Nanobody replacements at the interface with a halobacterial CTP synthetase

The target is CTP synthetase from Halobacteria, possibly a single domain of it: MSEESQPTRAIVAGPDADGLGEALENEGVDVTRLDGVISRPQLEEAGIVDADLYVLTDVGQATTIPIVCDLTDEIRTVVYTEDSIPEFVKAQLDIAVDPKLLTPAIVAEELLG

The starting binder is a nanobody, numbered sequentially rather than by an antibody scheme: EVQLLESGGGEVQPGGSLRLSCAASGFTSSYSHSSWYRQAPGKQREWVSHINSGGRILYAESVKGRFTISRDNAKNTLYLQMSSLRAEDTAVYYCARIYREGPPYTAVWGQGTLVTVKP

Folding the sequences together gives this model.
């Protein structure tokens, strides 16, 4: 039996236009993707309770941040967007990055390092 | 505030080498990454390499094996040793210090130094 390690699990919400989800996959992260209007049941079905990372790329779904934080205490919340971040979620974010500042490769390294 | 100044750019033949420096002056504070970026004419700025506060180094695939990032903390200077240069490496090279003081990351940028690899 090979030595078992648990891959990092991430849920990436939104179109991932700048490629952070792809960069995480390239680092061996198990990525589940959600797009469009995202509900609490969709987050639960995607495995948010057992996930290590929640990555939001669509600020239109920023209300998912409080929902995620209500569902689990054991997740890092990340917004990866050039758009303005609504004030109501800022206190619940661990990391917020403008893609024009940090490329997906740098952010993936920061999240996994 | 910290000020960053790049130097070492110039013209070089294909296959040649250059060493870029980025000297920091003024008030400095903790930073998460010290990085090189470049911008070719008519293109968007692209990341080249970084060294984080813990000393971990990463390179863009296009420069891996040809470029080496390093730093000298005593001189407050970041370096980029470039070798096996190609025409597509022609760009203005910028250094940056990347900061995380809360959730959002921010950066201080240098003014840039031009590298031209002759066709």
């Amino acid at each position: 039996m090979s030595e078992e390690s648990q891959p990092t699990r991430a849920i990436v919400a939104g179109p991932d236009a700048d490629g952070l989800g792809e960069a995480l996959e390239n680092e061996g992260v198990d990525v589940t993707r959600l797009d469009g209007v995202i509900s609490r049941p969709q987050l639960e079905e995607a495995g948010i309770v057992d996930a290590d990372l929640y990555v939001l790329t669509d600020v239109g779904q920023a209300t998912t941040i409080p929902i995620v934080c209500d569902l689990t205490d054991e997740i890092r919340t990340v917004v990866y967007t050039e758009d303005s971040i609504p004030e109501f979620v800022k206190a619940q974010l661990d990391i917020a990055v403008d893609p024009k500042l940090l490329t997906p490769a740098i952010v993936a390294e920061e999240l996994l390092g | 505030e910290v000020q960053l100044l790049e130097s070492g750019g110039g013209e070089v033949q294909p296959g040649g080498s250059l060493r870029l420096s980025c000297a920091a002056s003024g008030f400095t504070s903790s930073y998460s990454h010290s990085s090189w970026y470049r911008q070719a004419p008519g293109k968007q700025r692209e990341w080249v390499s970084h060294i984080n506060s813990g000393g971990r180094i990463l390179y863009a695939e296009s420069v891996k094996g040809r470029f080496t990032i390093s730093r000298d903390n005593a001189k407050n200077t970041l370096y980029l040793q470039m070798s096996s240069l190609r025409a597509e490496d022609t760009a203005v090279y910028y250094c940056a210090r990347i900061y995380r003081e809360g959730p959002p990351y921010t950066a201080v940028w240098g003014q840039g130094t031009l590298v031209t690899v002759k066709p």

All structures and binding outcomes here are computational predictions, and none comes from an experiment.

Q: Round 1 makes I98->W and P103->R in CDR3 of the starting nanobody. How does the variant compare with its parent, the best design so far?

A: It ranks far worse, and the parent stays. I98 originally rests against target L102, while P103 touches target I95 and shares a backbone hydrogen bond with target A96. The variant has no reliable pose. Added bulk or charge may suit these nonpolar contacts poorly, but neither replacement can be blamed alone.

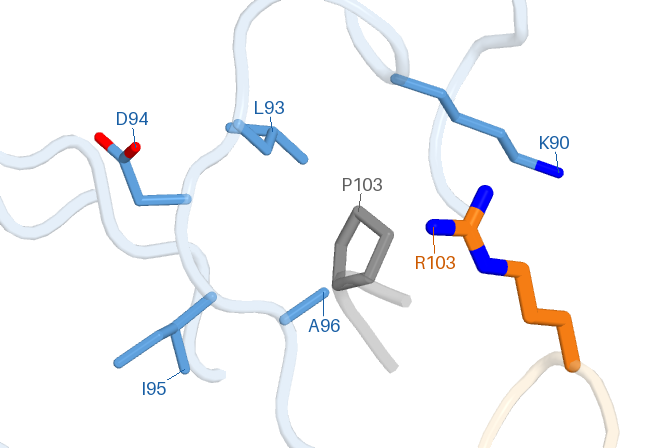
P103->R is overlaid on the parent's pose near target I95 and A96, with the old side chain gray, the new one orange and target residues blue. Throughout, dashed lines are the polar contacts of just the one model drawn; some don't hold up in repeat predictions, and the text doesn't count them.

Q: Round 2 combines L58->Y in CDR2 with E101->S in CDR3. What happens?

A: The pair outperforms the parent in silico, and both are carried forward. L58 lay against target A105, whereas Y58 meets target I106 and hydrogen-bonds to target E109, which loses its bond to binder H50. Tyrosine plausibly suits this helix by offering both a nonpolar ring and a hydroxyl. Binder position 101 makes no steady contact before or after, though its contribution cannot be excluded.

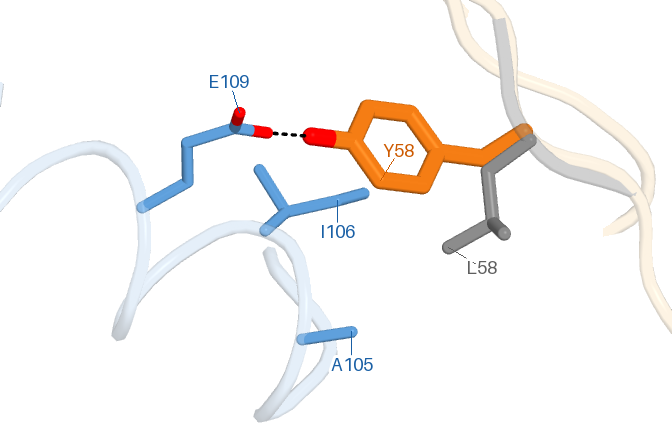
L58->Y is shown near target A105, I106 and E109, with the old binder overlaid on the new pose.

Q: How does R100->I, alone in CDR3, fare in round 3?

A: It is predicted to be severely damaging in this parent and is dropped. R100 hydrogen-bonds to the backbone of target D94, which an isoleucine side chain cannot do. That loss may matter here, but the variant cannot be placed with confidence.

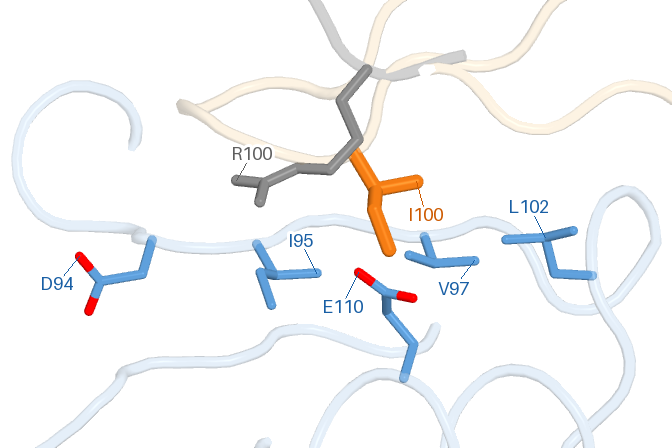
R100->I appears with target D94, I95, V97, L102 and E110.

Q: Round 4 pairs N52->S in CDR2 with G102->R in CDR3. Where does the variant rank?

A: It ranks far worse than the parent. N52 only grazes target E109 and E110, S52 grazes E109, and binder position 102 has no steady contact either way. Nearby, binder P103 loses target I95 and its backbone bond to target A96. Binder P104 gains contact with A96 and binder H33 bonds to target E110, apparently without making up for the rearranged loop.

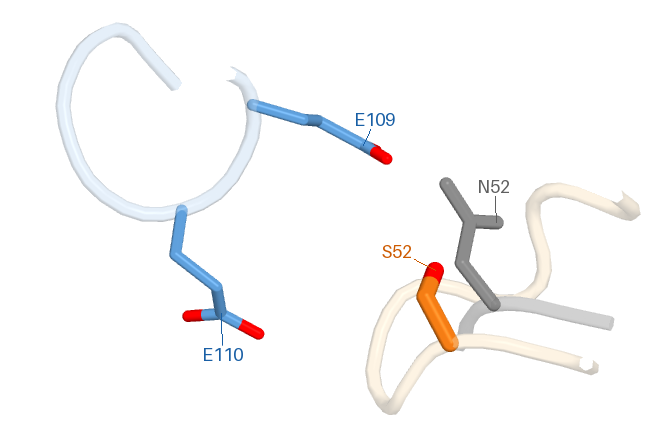
N52->S is drawn beside target E109 and E110.

Q: What does G102->R do by itself in round 5?

A: It underperforms badly in silico, so it is harmful even without N52->S. G102 has no lasting target contact and the variant has no dependable pose, so contacts do not explain this. Glycine may permit a loop shape that arginine disfavors.

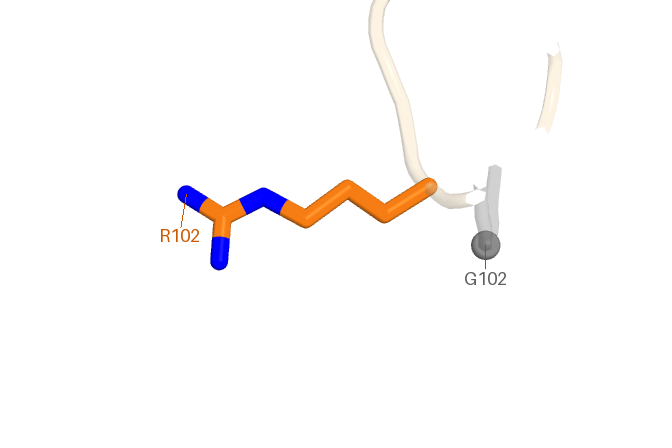
G102->R is shown with no target residue near enough to draw.

Q: Round 6 introduces H33->Y in CDR1. What is the effect?

A: The replacement is predicted to be advantageous and joins the parent. H33 leaned on target E110, while Y33 hydrogen-bonds to it and also reaches target L102 and I106. The larger ring seems to cover this nonpolar patch better. Elsewhere, binder R100 gains contact with target I95, binder I98 gives up target L102, and binder Y105 loses its bond to target E110.

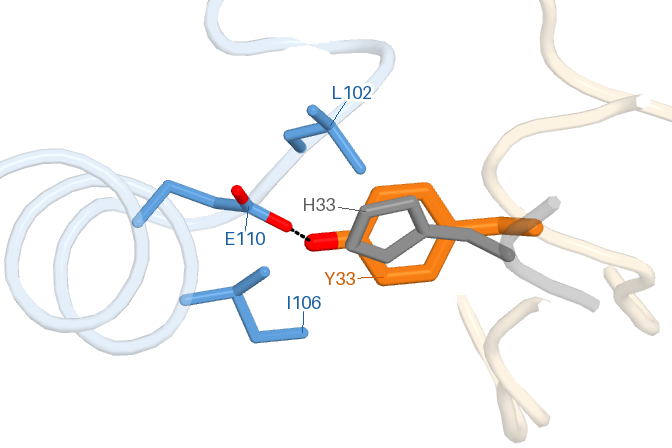
H33->Y is seen with target L102, I106 and E110.

Q: Round 7 makes R100->I and P103->Y in CDR3. How does this pair compare?

A: It is predicted to be tolerated, ranking about level with the parent, which stays. Position 100 trades its bond to target D94 for a backbone bond to target A96, keeps target I95, and adds target V97 and E110. Y103 touches target K90 in place of proline's contacts with target L93, I95 and A96, and binder Y105 loses its backbone bond to A96. Gains and losses may cancel.

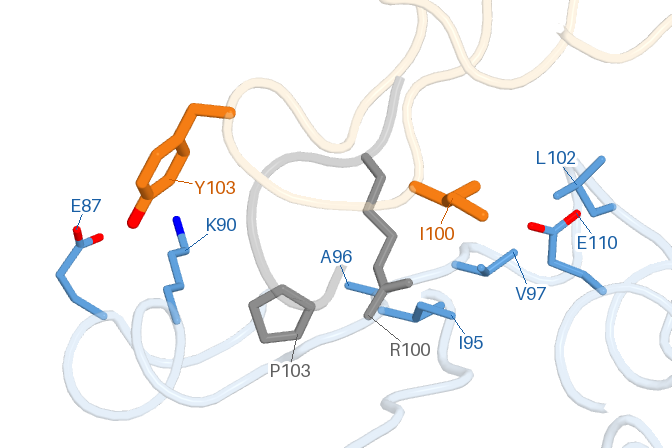
R100->I and P103->Y are shown near target K90, I95, A96 and V97, with the old binder overlaid on the new pose.

Q: In round 8, CDR3 receives A107->M. What follows?

A: The variant ranks far worse. A107 sits against L101 in a target loop, and with methionine no trustworthy pose emerges. Both side chains are nonpolar, so lack of room is the likelier cause.

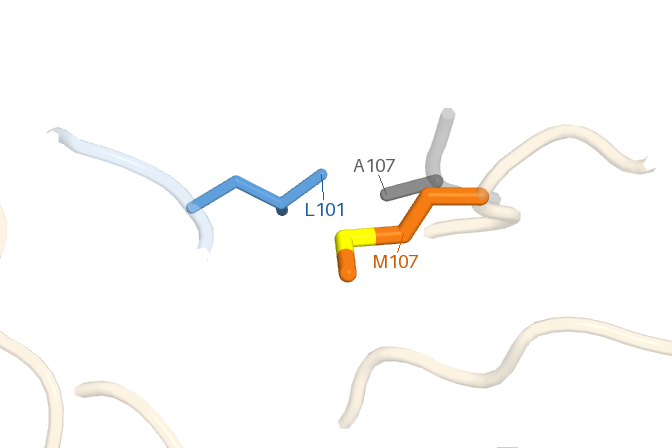
A107->M is overlaid on the parent's pose beside target L101.

Q: What comes of R100->Y in round 9?

A: It underperforms the parent in silico. Y100 keeps the hydrogen bond to the backbone of target D94 but loses target I95. Binder P103 also lets go of target I95 and A96, and binder I98 of target L101. Keeping the D94 bond seems insufficient when the surrounding packing loosens.

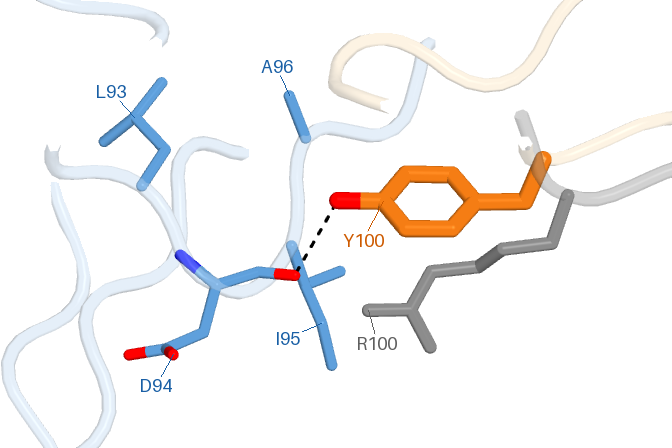
R100->Y appears beside target L93, D94, I95 and A96.

Q: Round 10 makes R100->G. How does glycine fare?

A: Glycine is predicted to be highly damaging. It has no side chain to take over arginine's contacts with target D94 and I95, and it may make CDR3 too flexible. The variant's pose is too uncertain to confirm either idea.

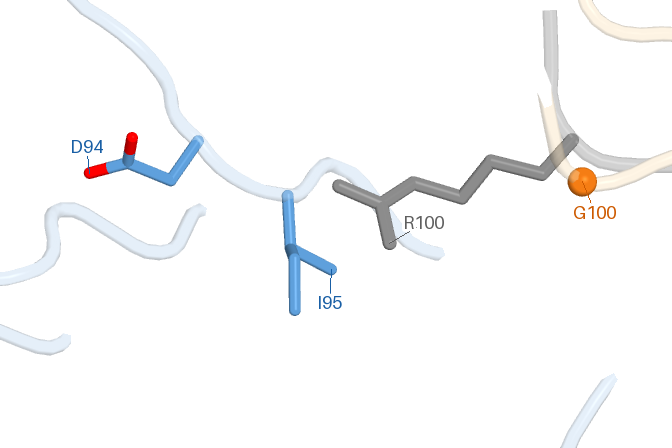
R100->G is overlaid on the parent's pose near target D94 and I95.

Q: Round 11 combines Y58->F in CDR2 with Y105->I in CDR3. What is the result?

A: The combination ranks far worse. F58 still meets target I106 but, lacking the hydroxyl, loses target E109. I105 keeps the backbone bond to target A96 and contact with target V97, while exchanging target I95 and L102 for L101. Binder R100 leaves target D94 and I95 for a salt bridge with target E110. Either replacement could be responsible.

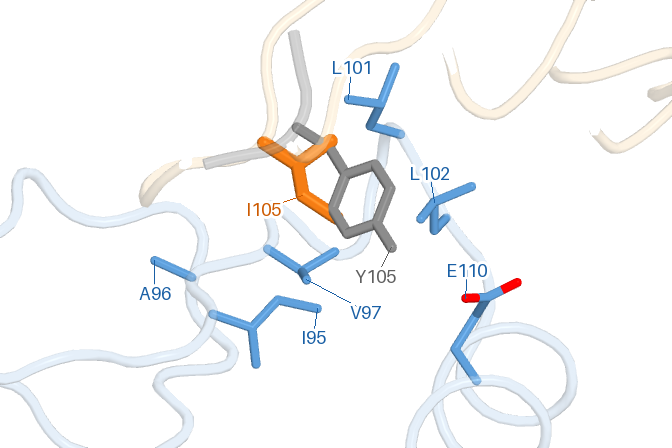
Y105->I is drawn with target I95, A96, V97, L101 and L102.

Q: How do Y58->N and I98->R perform together in round 12?

A: They underperform by a wide margin in silico. In the parent, Y58 engages target I106 and E109, and I98 touches target L101. The variant has no credible pose. Asparagine may be too short and arginine too polar for these partners, but their effects are not separated.

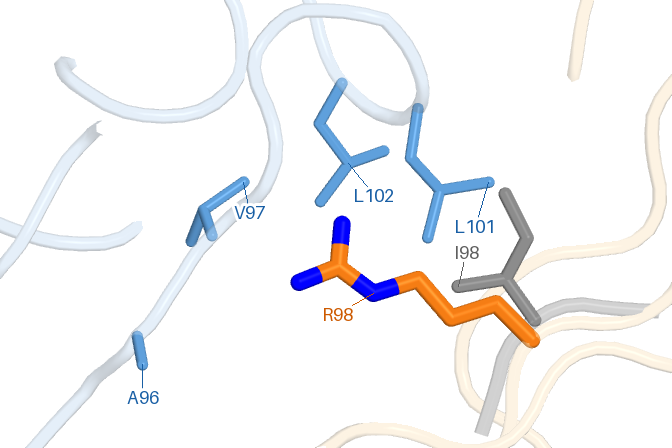
I98->R is overlaid on the parent's pose near target A96, V97, L101 and L102.

Q: Round 13 makes Y33->H in CDR1 and R100->K in CDR3. Where does that leave the design?

A: It ranks far worse than the parent. H33 merely brushes target E110, giving up tyrosine's hydrogen bond and its cover of target L102 and I106. K100 forms a salt bridge with target E110 instead of reaching target D94 and I95, and binder P103 loses target I95 and A96. Undoing round 6 probably contributes, though lysine's share is unknown.

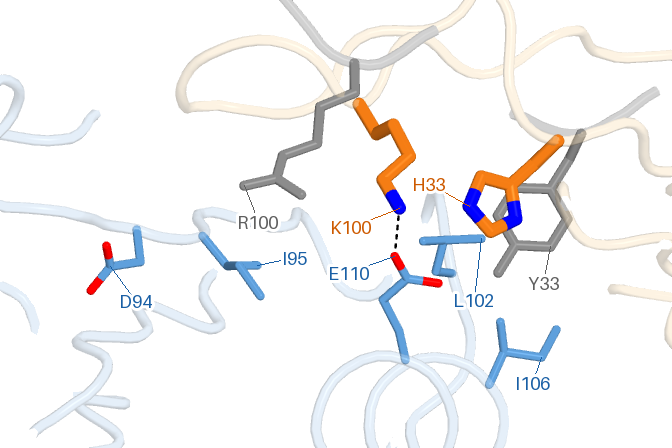
Y33->H and R100->K appear with target D94, I95, L102, I106 and E110.

Q: Round 14 puts P103->Y and A107->I into CDR3. What is predicted?

A: The pair is predicted to be very damaging. P103 had engaged target L93, I95 and A96, and A107 target L101, but the new residues cannot be reliably located. Crowding at binder position 107 would agree with round 8, although losing the proline may also count.

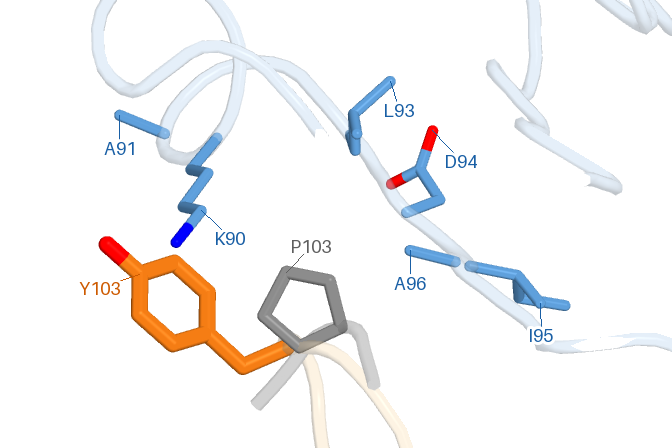
P103->Y is shown near target K90, L93, I95 and A96.

Q: What happens with I98->Y and P104->M, both in CDR3, in round 15?

A: This variant also ranks far worse. I98 contacts target L101 and P104 only skims target A96, and no convincing pose survives their replacement. A ring may not fit at position 98, or the loop may need proline's stiffness.

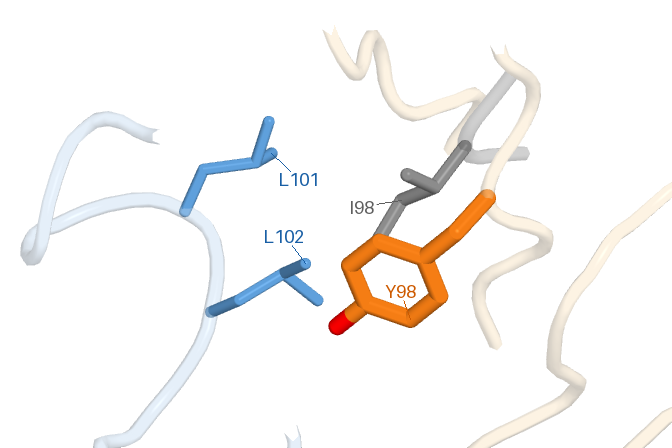
I98->Y is drawn beside target L101 and L102.

Q: Round 16 applies R100->I alone to the current parent. How does it rank?

A: It ranks better and is carried forward. I100 gives up the bond to target D94, lies against target I95, V97 and E110, and pairs its backbone with target A96. A branched nonpolar residue seems well suited to this strand. Binder Y37 and H50 also gain contacts with target L101.

This parent differs from that of round 3 only by H33->Y, so the predicted benefit of isoleucine depends on position 33. Round 7 differs from this variant only by P103->Y, which appears to have offset the gain.

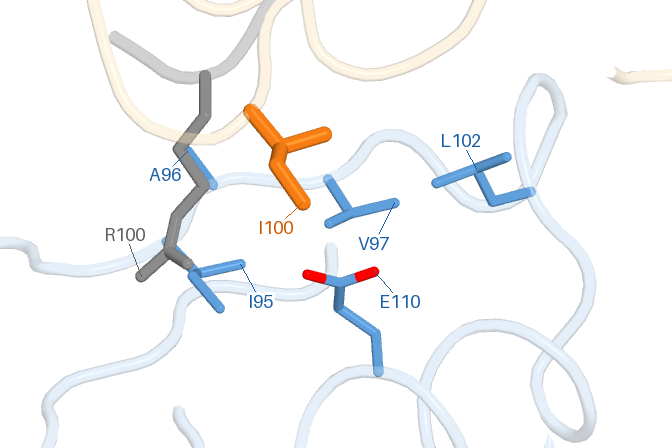
R100->I is shown near target I95, A96, V97 and E110, with the old binder overlaid on the new pose.

Q: Round 17 removes a hydroxyl from CDR1 with Y33->F. What is the effect?

A: The replacement is predicted to be tolerated, with little change in rank, and the parent keeps Y33. F33 still covers target L102 and I106 and touches target E110, whose hydrogen bond now comes from binder N52. The ring appears to matter more than the hydroxyl.

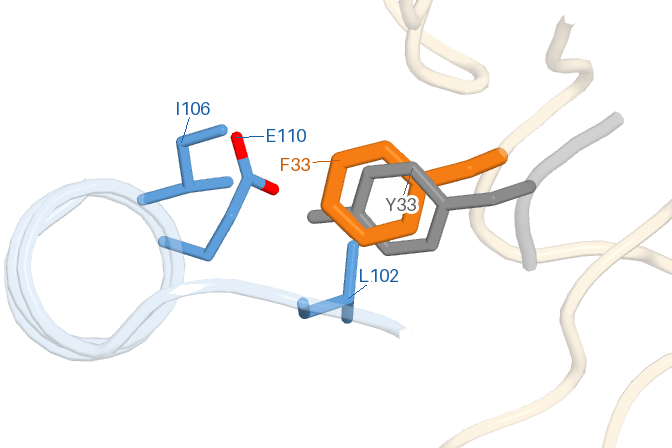
Y33->F appears with target L102, I106 and E110.

Q: Round 18 brings I98->M and I100->W into CDR3. How do they fare?

A: They underperform severely in silico. The parent's I98 touches target L101 and its I100 fits along target I95 to V97, whereas the variant finds no well-defined pose. Both new residues are hydrophobic, which suggests that shape matters at one or both positions.

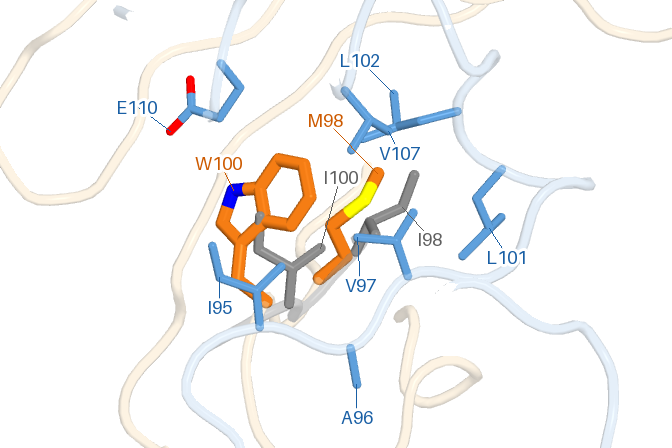
I100->W and I98->M are drawn with target I95, A96, V97, L101 and L102.

Q: What does I100->N do in round 19?

A: It ranks worse, and I100 stays. Asparagine keeps none of isoleucine's steady contacts with target I95, A96, V97 and E110. The pose shifts, with binder H50 losing its bond to target L101 and binder Y105 regaining a backbone bond to target A96. A polar amide probably suits this nonpolar surface poorly despite its similar size.

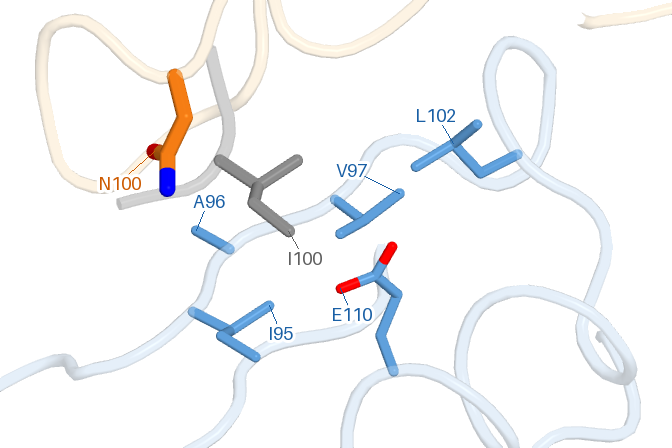
I100->N is shown near target I95, A96, V97 and E110.

The best design overall comes from round 16, carries H33->Y, L58->Y, R100->I and E101->S, and ranks far better than the start, with a confidently predicted interface. Its sequence is: EVQLLESGGGEVQPGGSLRLSCAASGFTSSYSYSSWYRQAPGKQREWVSHINSGGRIYYAESVKGRFTISRDNAKNTLYLQMSSLRAEDTAVYYCARIYISGPPYTAVWGQGTLVTVKP

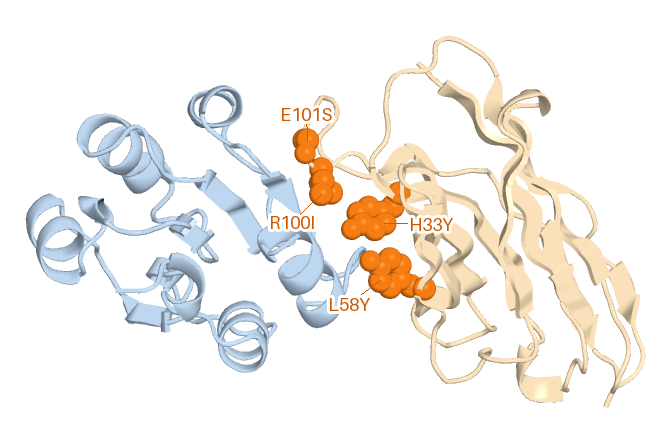
The whole final complex shows the target in pale blue, the binder in pale orange and the side chains that differ from the start as orange spheres.

The predictions favor a binder that covers this target's nonpolar residues and offers polar partners to the neighboring glutamates. At binder position 33, tyrosine or phenylalanine serves to cover target L102 and I106. Binder Y58 spans target I106 and E109, while binder R56 forms a salt bridge with that glutamate. The case for Y58 is less direct, since that position never changes alone.

Along the target strand from I95 to V97, the predictions favor isoleucine at binder position 100, with its backbone paired to target A96, when position 33 is tyrosine rather than histidine. Binder Y105 adds packing against target K90 and A96. Target L101 is surrounded by binder Y37, I98, A107 and W109, with binder Y37 and H50 bonding to its backbone, and a small side chain seems best at position 107.

The predictions disfavor methionine at binder position 107, arginine in place of G102, and glycine, tyrosine or asparagine at position 100. Every variant that replaces I98 also ranks far worse, although each carries a second replacement, so keeping isoleucine there is the cautious choice.